A glutamine near the end of a helix lay at the heart of the site on our target, a type II toxin-antitoxin system RelB/DinJ family antitoxin from Treponema. Around it were acidic side chains, hydrophobic patches and a short loop. The binder was an antibody Fv. All structures and binding effects here were computed estimates, which would need confirming by experiment.

The target sequence: MANSLVQVRVDDKLKDEVTAIYDQLGLDLSTAVRIFFKRSVAEKGIPFAMKIDYNNKKDIIRKRDSVKHS

The starting antibody: VH: QVHLVQSGAEVKKPGASVKVSCKASGYTFTKHFIHWVRQAPGQRLEWMGWILPSSGSTRYSQKFQDRVTITRDTSASTAYMELSSLRSEDTAVYYCALGKPGKRIGGFAIWGQGTMVTVSS VL: DIVMTQSPDSLAVSLGERATINCKSSQNLDLAGQGINQLAWYQQKPGQPPKLLFYWASNRLSGVPDRFSGSGSGTDFTLTISSLQAEDVAVYYCHQSLIPPLTFGGGTKVEIK

Predicted starting complex, target first:
């Protein structure tokens, strides 16, 4: 009686990719989500760096071209 | 039932490239990472990278980042590892490997037979 | 990179005696404190691919003899052969799967004394 259900709709490709990762680590999806929640609470924030990458630009910074990048 | 069968041995000159194939059978090819691992004579095993065939997403060891390309052909259930700008120290046996489809385990339970690549002038 | 250090480099043991192989990692391998240590052991004989013996430090693969055991946690891990047999002559490697690059130990060659 002390549990709640959290459901998240995810893209099938993302779900397959993350499932493959967690299978190698020995985690099911629900355990991985619980780990993320516990770490977020412990750190009082998102437990990894979240940044906007402005260098991506446009490539930035490259007032030159886009073709030569792979 | 799960098998990884690799292409045959190769002899190359320095500066050339080699492309090793790894044909998978007995499982859903697209849903499991394939890893590439090499071993020079008398040396430790060395992880080179992985691919997830469904997306083609790869991760490379930084040591090989500039020279290695891992690809796949999902219609042929085959992964490939290409190493360019070969040097004599690239002489090694190259393996493809994967976990165990259908079972959650934390290691490489399935290995290809290995492909010897010899780089000599 | 997580450095995997094995000791000893080689080990000579009489038939029927205990062989002990140590592996130390430069970082804690316990996945997020879950008790899932991302450590595997492999046996390799000449001319053969490696054979997985244990995953997550102590989980034995089907077909691996009972005389083999894997133990340890965190940064210190041990593979033990309680009663060495002739067919156990091989090189043994530890391997971490926590953080790419997925690094291997230097190997321990086990021989009969």
């Amino acid at each position: 009686m002390a549990n709640s259900l959290v459901q998240v709709r995810v893209d099938d490709k993302l779900k397959d990719e993350v499932t493959a990762i967690y299978d190698q680590l020995g985690l099911d999806l629900s355990t991985a989500v619980r780990i993320f929640f516990k770490r977020s609470v412990a750190e009082k924030g998102i437990p990894f760096a979240m940044k906007i990458d402005y260098n991506n630009k446009k490539d930035i910074i490259r007032k030159r071209d886009s073709v030569k990048h792979s | 039932q799960v098998h990884l069968v690799q292409s045959g041995a190769e002899v190359k000159k320095p500066g050339a490239s080699v492309k090793v194939s790894c044909k998978a059978s007995g499982y859903t090819f697209t849903k499991h990472f394939i890893h590439w691992v090499r071993q020079a004579p008398g040396q430790r095993l060395e992880w080179m990278g992985w691919i997830l065939p469904s997306s083609g997403s790869t991760r490379y060891s930084q040591k090989f980042q500039d020279r290695v390309t891992i690809t796949r052909d999902t219609s042929a259930s085959t992964a490939y590892m290409e190493l360019s700008s070969l040097r004599s120290e690239d002489t090694a046996v190259y393996y493809c490997a994967l976990g165990k489809p259908g079972k959650r385990i934390g290691g490489f339970a399935i290995w290809g037979q290995g492909t010897m690549v010899t780089v000599s002038s | 990179d997580i450095v995997m250090t094995q000791s000893p480099d080689s080990l000579a043991v009489s038939l029927g005696e205990r062989a002990t192989i140590n592996c130390k990692s430069s970082q804690n391998l316990d996945l997020a404190g879950q008790g899932i240590n991302q450590l595997a052991w492999y046996q390799q004989k000449p001319g053969q691919p490696p054979k997985l013996l244990f995953y997550w430090a102590s989980n034995r693969l089907s077909g691996v003899p009972d005389r083999f055991s894997g133990s340890g946690s965190g940064t210190d891990f041990t593979l033990t052969i309680s009663s060495l047999q002739a067919e156990d002559v091989a090189v043994y490697y530890c391997h971490q799967s926590l953080i790419p690059p997925l690094t291997f130990g230097g190997g321990t060659k086990v021989e009969i004394k």

I will prefix heavy-chain residues with H: and light-chain residues with L:, leaving target residues bare and numbering sequentially along each chain. At the outset, our glutamine, Gln24, hydrogen-bonded to H:His35 and lay against H:Phe33. CDR-H2 met Glu17, CDR-H3 reached Asp23 and the loop from Gly26 to Asp28, and the light chain covered Leu25 and Ile35. Each step mutated the parent sequence, meaning the best design so far, and was judged against it.

We began with H:p.Gly106Ala, at a CDR-H3 glycine that only grazed Gln24. If this mutation were made, the prediction said, binding would probably be improved, and so it entered the parent sequence. The new methyl group rested on Leu25. The pose shifted, with L:Trp56 hydrogen-bonding to the Leu25 backbone and L:Ala32 moving from Ile35 to Arg39. A small nonpolar group probably filled spare room beside the leucine.

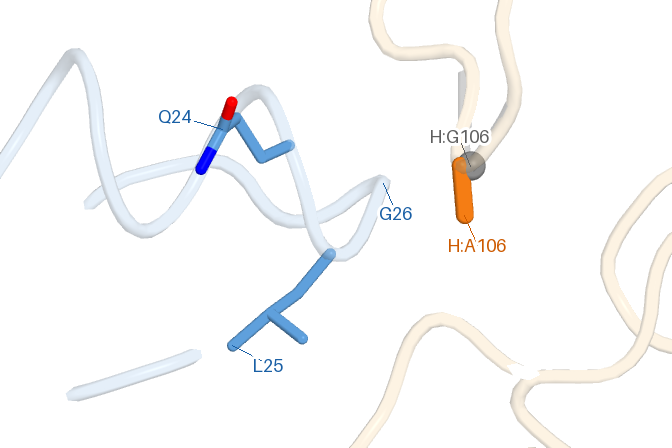
H:p.Gly106Ala near Gln24, Leu25 and Gly26, with the old binder laid onto the new pose, the old side chain gray, the new one orange and target residues blue. Only one of the repeated predictions is pictured each time, with dashes for its possible hydrogen bonds; the description keeps to bonds found in a majority of the models.

Next door came H:p.Ile105Gly, at an isoleucine that brushed Asp23, Gln24 and Gly26. This mutation weakened predicted binding and was dropped. Glycine touched the same residues just as lightly, but H:Ala106 left Leu25 and L:Trp56 lost its hydrogen bond. The isoleucine may have helped shape the loop, which a flexible glycine would do poorly.

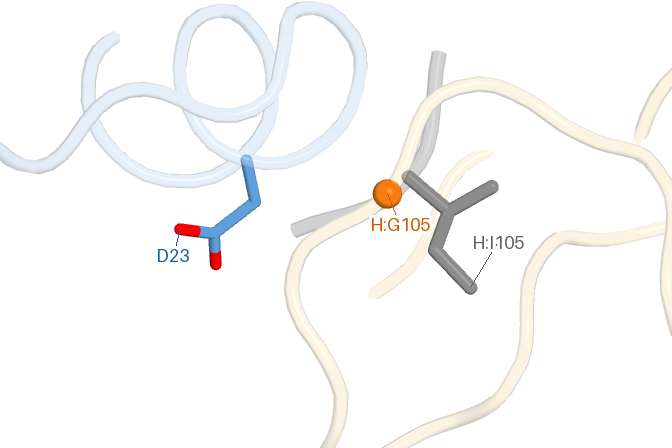
H:p.Ile105Gly beside Asp23.

The third step paired H:p.Gly107Tyr, at a glycine skimming Gln24, with L:p.Pro101Ser, at a proline with no stable contact. The computed outcome was a loss of binding, so the parent sequence stayed. Tyrosine lay against Gln24 and the serine made no lasting contact, while H:Ala106 again left Leu25. Perhaps the ring crowded its neighbor, though losing the proline could also have mattered.

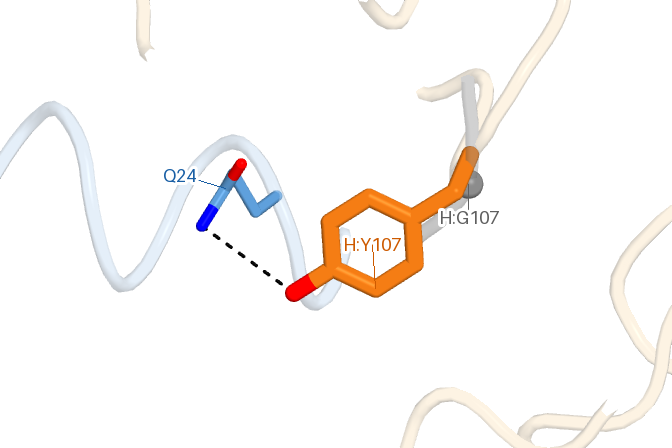
H:p.Gly107Tyr beside Gln24.

The fourth step combined H:p.Ser55Val, L:p.Leu31Ile, L:p.Ile36Ser and L:p.Gln38Met. The serine had hydrogen-bonded to Glu17, the leucine had rested on Leu27, the isoleucine had grazed Leu27 and Ile35, and the glutamine had hydrogen-bonded to the Leu25 backbone. Introduce these, and what you got was a predicted decline in binding, so none was kept. Valine and methionine touched Glu17 and Leu25 respectively, but could not supply those hydrogen bonds, and the grip on Leu27 loosened. Either kind of loss could have contributed.

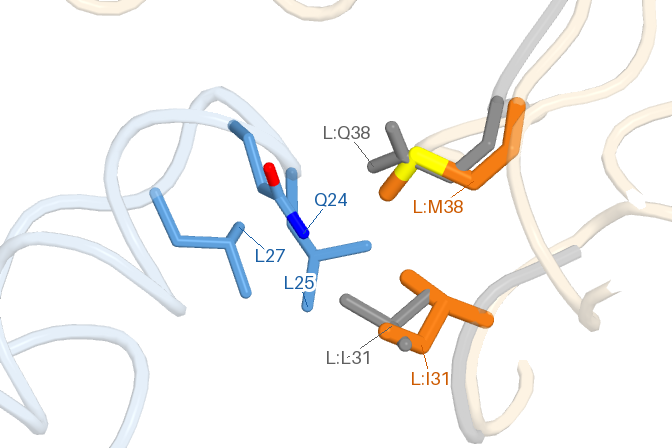
L:p.Gln38Met and L:p.Leu31Ile near Gln24, Leu25 and Leu27.

Then came H:p.Gly99Asn, at a glycine with no lasting contact, and L:p.Gln34Glu, at a glutamine lying on Ile35. If both were made, modelled binding would probably be improved, and the pair joined the parent sequence. In a shifted pose, asparagine lay against Gln24 and hydrogen-bonded to its backbone. Glutamate kept Ile35 and added a salt bridge to Lys38. Both offered plausible polar gains, but the credit could not be divided.

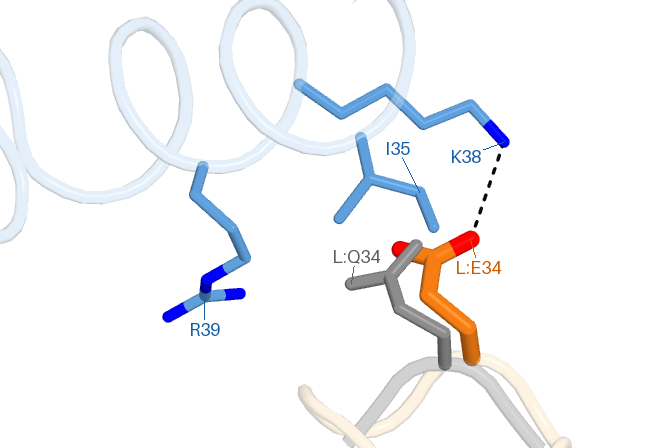
L:p.Gln34Glu with Ile35, Lys38 and Arg39.

The sixth step brought H:p.Phe33Gly, H:p.Gly102Asp, H:p.Ile105Trp and L:p.Ala32Gly. The phenylalanine had covered Ala20, Ile21 and Gln24, the glycine backbone had hydrogen-bonded to Asp23, the isoleucine had brushed the target, and the alanine had met Arg39. The set weakened predicted binding and was discarded. The new glycines and tryptophan hardly reached the target, the aspartate made no stable contact, and H:His35 lost its bond to Gln24 as the pose moved. Uncovering the helix face was one likely cost, and an acid near Asp23 perhaps another.

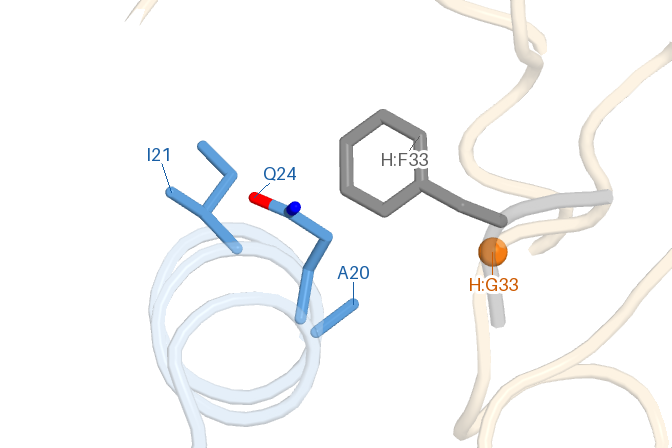
H:p.Phe33Gly with Ala20, Ile21 and Gln24.

We next saw H:p.Phe33Tyr, at that same ring on the helix, with H:p.Trp50Phe, H:p.Pro101Ser and L:p.Ala32Gly. The tryptophan had grazed Gln24, the proline had grazed Asp23, and the alanine had rested on Arg39. The computed outcome was a large loss of binding, and the parent sequence stood. Tyrosine kept the ring's contacts, and the new phenylalanine still grazed Gln24. Contact with Arg39 faded, the serine lost touch with Asp23, and H:Arg104 exchanged a backbone bond to Asp23 for a bond to Leu27. Such modest changes did not explain so large a drop.

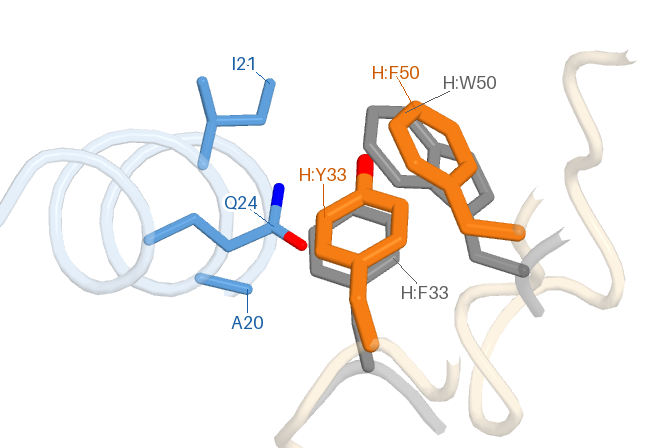
H:p.Phe33Tyr and H:p.Trp50Phe near Ala20, Ile21 and Gln24.

The eighth step combined H:p.Phe33Leu, H:p.Ser54Gly, H:p.Ser57Phe and H:p.Lys100Arg. The phenylalanine had covered Ala20, Ile21 and Gln24, neither serine had a stable contact by then, and the lysine had skimmed Asp23. Introduce these, and what you got was an improvement in predicted binding, so all were carried forward. Leucine held Ala20 and Gln24, while the new phenylalanine took over Ile21 and lay along Glu17. The glycine and arginine made no lasting contact. The pose shifted, giving up the H:His35 bond but bringing H:Lys31 and H:Leu52 to Asp16, and H:Ser55 to Lys13. Broader coverage of the helix probably helped.

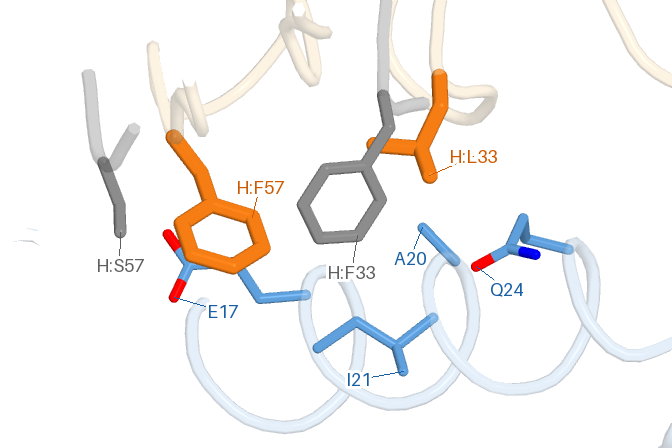
H:p.Phe33Leu and H:p.Ser57Phe with Glu17, Ala20, Ile21 and Gln24.

Next were H:p.Leu52Ile, H:p.Phe57Thr, H:p.Arg104Lys and L:p.Gln38Leu. The leucine had touched Asp16, Glu17 and Ala20, and the phenylalanine Glu17 and Ile21. The arginine had formed a salt bridge with Asp23 while lying along the target loop, and the glutamine had bonded to the Leu25 backbone. If these were made, computed binding would probably be compromised, so they were left behind. Isoleucine settled on Glu17 and Ile21, and threonine hydrogen-bonded to Glu17. However, lysine missed Asp23, the new leucine touched Leu25 without a hydrogen bond, and contacts with Lys13 and Asp16 vanished. The losses apparently outweighed the gains.

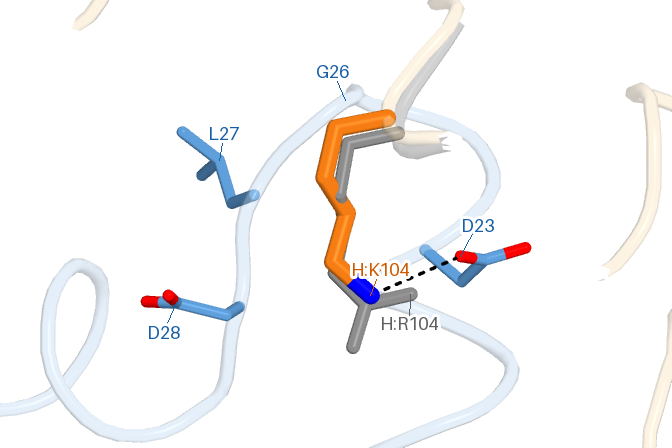
H:p.Arg104Lys with Asp23, Gly26, Leu27 and Asp28.

The tenth step was H:p.Phe57Asp alone, at the ring lying on Glu17 and Ile21. It weakened predicted binding and was not retained. Aspartate put a negative charge close to Glu17, and H:Ser55 lost its hydrogen bond to that glutamate. Charge repulsion and lost nonpolar surface were the likely reasons.

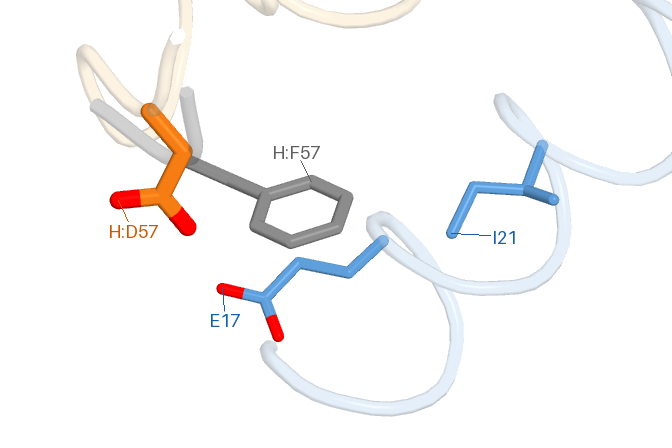
H:p.Phe57Asp near Glu17 and Ile21.

Then we had H:p.Leu33Phe, H:p.Phe57Arg, H:p.Ile105Leu and H:p.Ala106Ser. The leucine had rested on Ala20 and Gln24, the phenylalanine on Glu17 and Ile21, and the alanine on Leu25, while the isoleucine had grazed Asp23 and Gly26. The modelled outcome was a steep loss of binding, leaving the parent sequence unchanged. Arginine formed a salt bridge with Glu17, the restored phenylalanine reached Ile21, serine still met Leu25, and the new leucine remained peripheral. Yet the pose moved away from Lys13 and Asp16. A new salt bridge evidently could not rescue this combination.

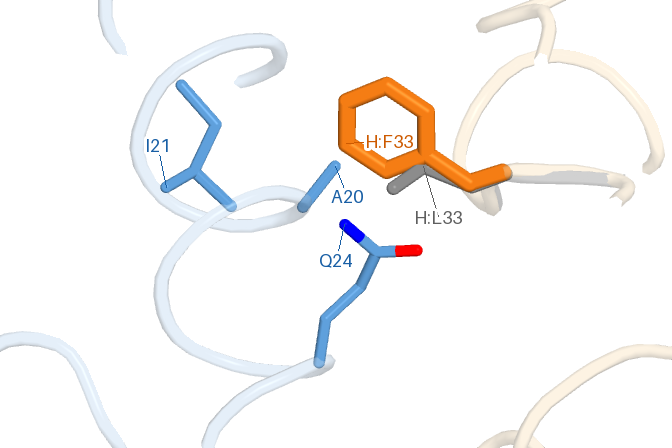
H:p.Leu33Phe with Ala20, Ile21 and Gln24, the old binder laid onto the new pose.

The twelfth step paired H:p.Leu33Phe, at the leucine on Ala20 and Gln24, with L:p.Leu31Gly, at the leucine on Leu27. Introduce both, and what you got was a decline in expected binding, so neither stayed. Phenylalanine reached Ile21 and H:His35 regained Gln24, but glycine let go of Leu27, and CDR-H2 lost packing against Lys13, Asp16 and Glu17. The larger ring may have favored a pose that suited CDR-H2 less, although its effect was not isolated.

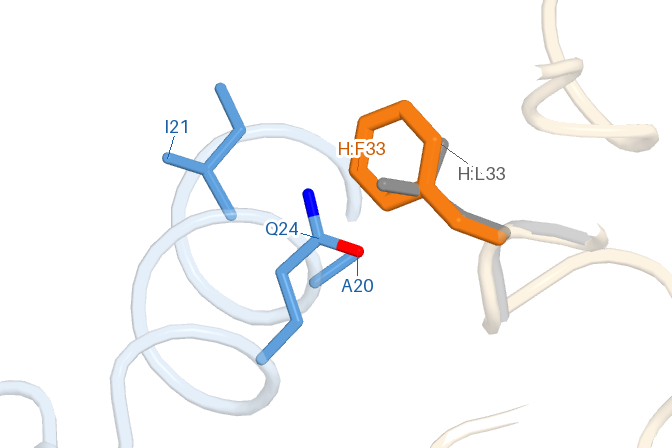
H:p.Leu33Phe against Ala20, Ile21 and Gln24, with the old binder overlaid on the new pose.

After that came H:p.Leu33Ser, again at the leucine on Ala20 and Gln24, with L:p.Ile36Phe, at an isoleucine skimming Leu27 and Ile35. If these were made, predicted binding would probably be severely compromised, and they were set aside. The new ring lay against Leu27, Thr31 and Ile35, but serine scarcely reached Ala20, and L:Ser97 lost its backbone bond to Gln24 as the pose shifted. Extra packing at the edge seemingly could not repay a gap at the center.

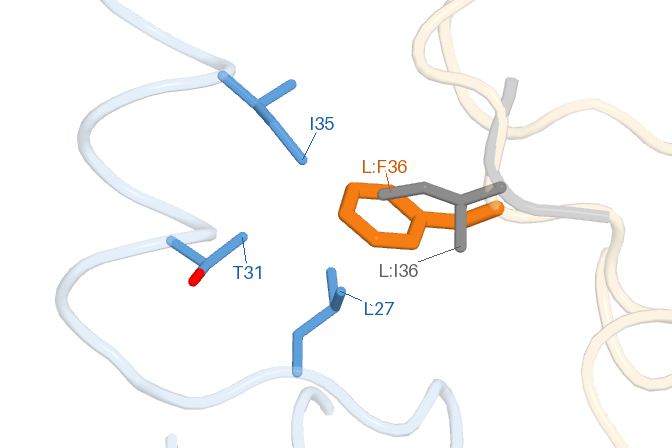
L:p.Ile36Phe with Leu27, Thr31 and Ile35.

The fourteenth step combined H:p.Leu52Ile, H:p.Ser55Gly, H:p.Arg104Lys and H:p.Ile105Trp. The leucine had touched Asp16, Glu17 and Ala20, and the serine had met Lys13 and bonded to Glu17. The arginine had held Asp23 and the loop, which the isoleucine only brushed. The set sharply weakened computed binding and was dropped. This time lysine preserved the arginine's contacts, while tryptophan found no stable partner. Glycine lost the Glu17 bond, and the new isoleucine moved onto Ile21 as H:Phe57 left it. I would suspect the disruption of CDR-H2.

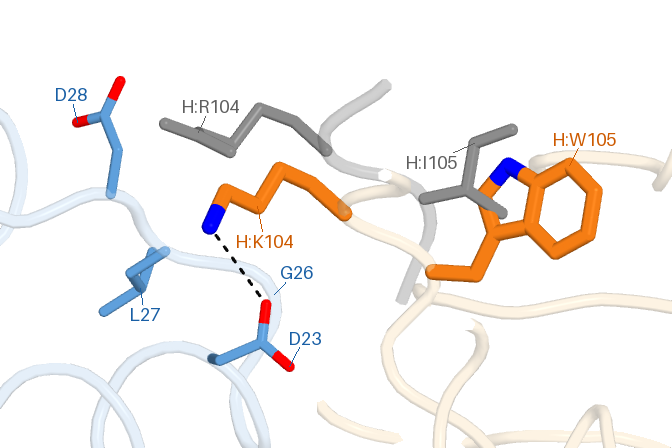
H:p.Arg104Lys and H:p.Ile105Trp near Asp23, Gly26, Leu27 and Asp28.

Next were H:p.Arg104Ser and L:p.Glu34Asp, at residues forming salt bridges with Asp23 and Lys38 and lying on the loop and Ile35, respectively. The predicted outcome was a loss of binding, so the parent sequence remained. Serine touched only Gly26, aspartate made no lasting contact, and the light chain slipped off Leu27. Both replacements were probably too short, even though aspartate kept the charge.

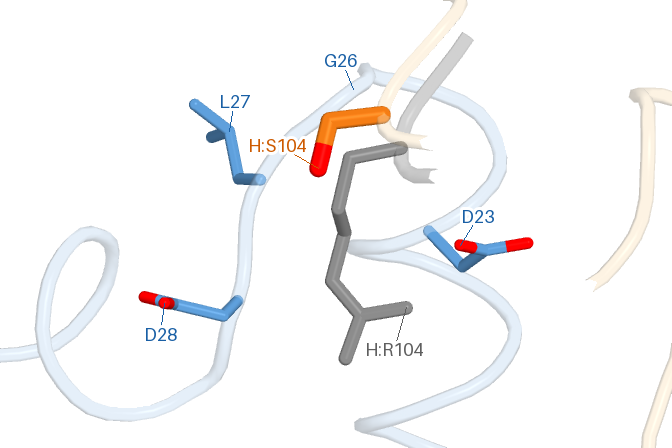
H:p.Arg104Ser with Asp23, Gly26, Leu27 and Asp28.

The sixteenth step brought H:p.Ser55Ala, H:p.Phe57Val, H:p.Arg59Gln and L:p.Leu31Arg. The serine had met Lys13 and Glu17, the phenylalanine Glu17 and Ile21, and the leucine Leu27, while the arginine had no stable partner. Introduce these, and what you got was a large predicted decline in binding, so none was kept. The antibody could not be placed reliably, leaving no contacts to interpret. Removing a hydroxyl and a ring while putting charge beside Leu27 may have been too much at once.

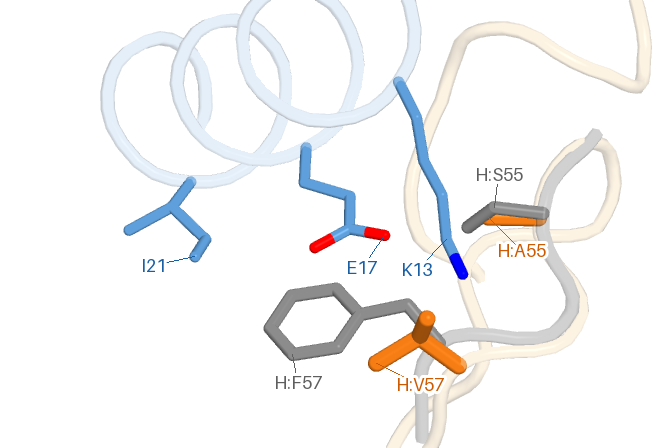
H:p.Ser55Ala and H:p.Phe57Val near Lys13, Glu17 and Ile21.

Then came H:p.Leu33Ser by itself, at the leucine covering Ala20 and Gln24. If it were made, modelled binding would probably be badly compromised, and it was not adopted. Serine hardly touched Ala20, and H:Asn99 moved its hydrogen bond from the backbone of Gln24 to that of Asp23. This mutation alone sufficed for a large drop, probably because a small polar group left the helix face poorly covered.

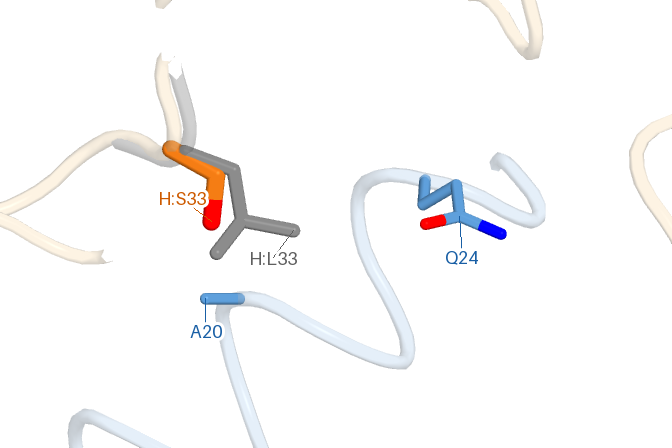
H:p.Leu33Ser near Ala20 and Gln24.

The best design overall was therefore the one from the eighth step, which also carried the mutations of the first and fifth. It was predicted to bind far better than the starting antibody, with moderate confidence in its interface.

Its sequence: VH: QVHLVQSGAEVKKPGASVKVSCKASGYTFTKHLIHWVRQAPGQRLEWMGWILPGSGFTRYSQKFQDRVTITRDTSASTAYMELSSLRSEDTAVYYCALNRPGKRIAGFAIWGQGTMVTVSS VL: DIVMTQSPDSLAVSLGERATINCKSSQNLDLAGEGINQLAWYQQKPGQPPKLLFYWASNRLSGVPDRFSGSGSGTDFTLTISSLQAEDVAVYYCHQSLIPPLTFGGGTKVEIK

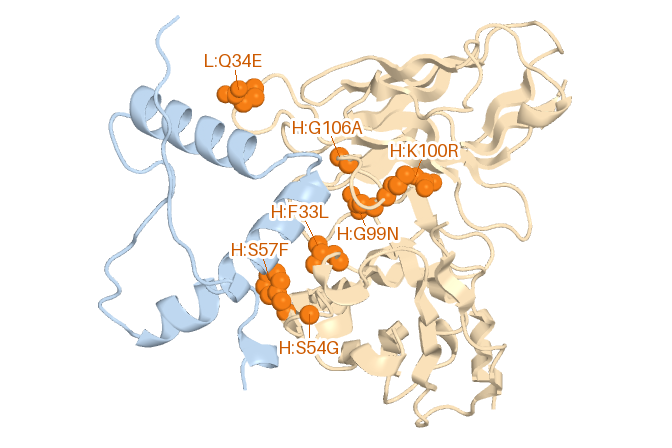
The whole final complex, with the target pale blue, the binder pale orange and side chains that differ from the start as orange spheres.

So what did this target want? Along its helix, the predictions favored nonpolar cover, with H:Leu33 on Ala20 and Gln24, H:Phe57 on Glu17 and Ile21, and H:Leu52 alongside. Around Leu25 and Leu27 they favored the small H:Ala106, together with L:Leu31 and L:Trp56. The preferred design also supplied hydrogen bonds, from H:Ser55 to Glu17, from H:Asn99 to the Gln24 backbone, and from L:Gln38 and L:Trp56 to the Leu25 backbone. Long charged side chains completed it, with H:Lys31 at Asp16, H:Arg104 at Asp23 and L:Glu34 at Lys38.

The clearest things to avoid, each tested alone, were serine at H:33, an acid at H:57 and glycine at H:105. More tentatively, since the mutations came in groups, the predictions argued against shortening the salt-bridge partners, removing those hydrogen-bonding groups or adding bulky rings to CDR-H3.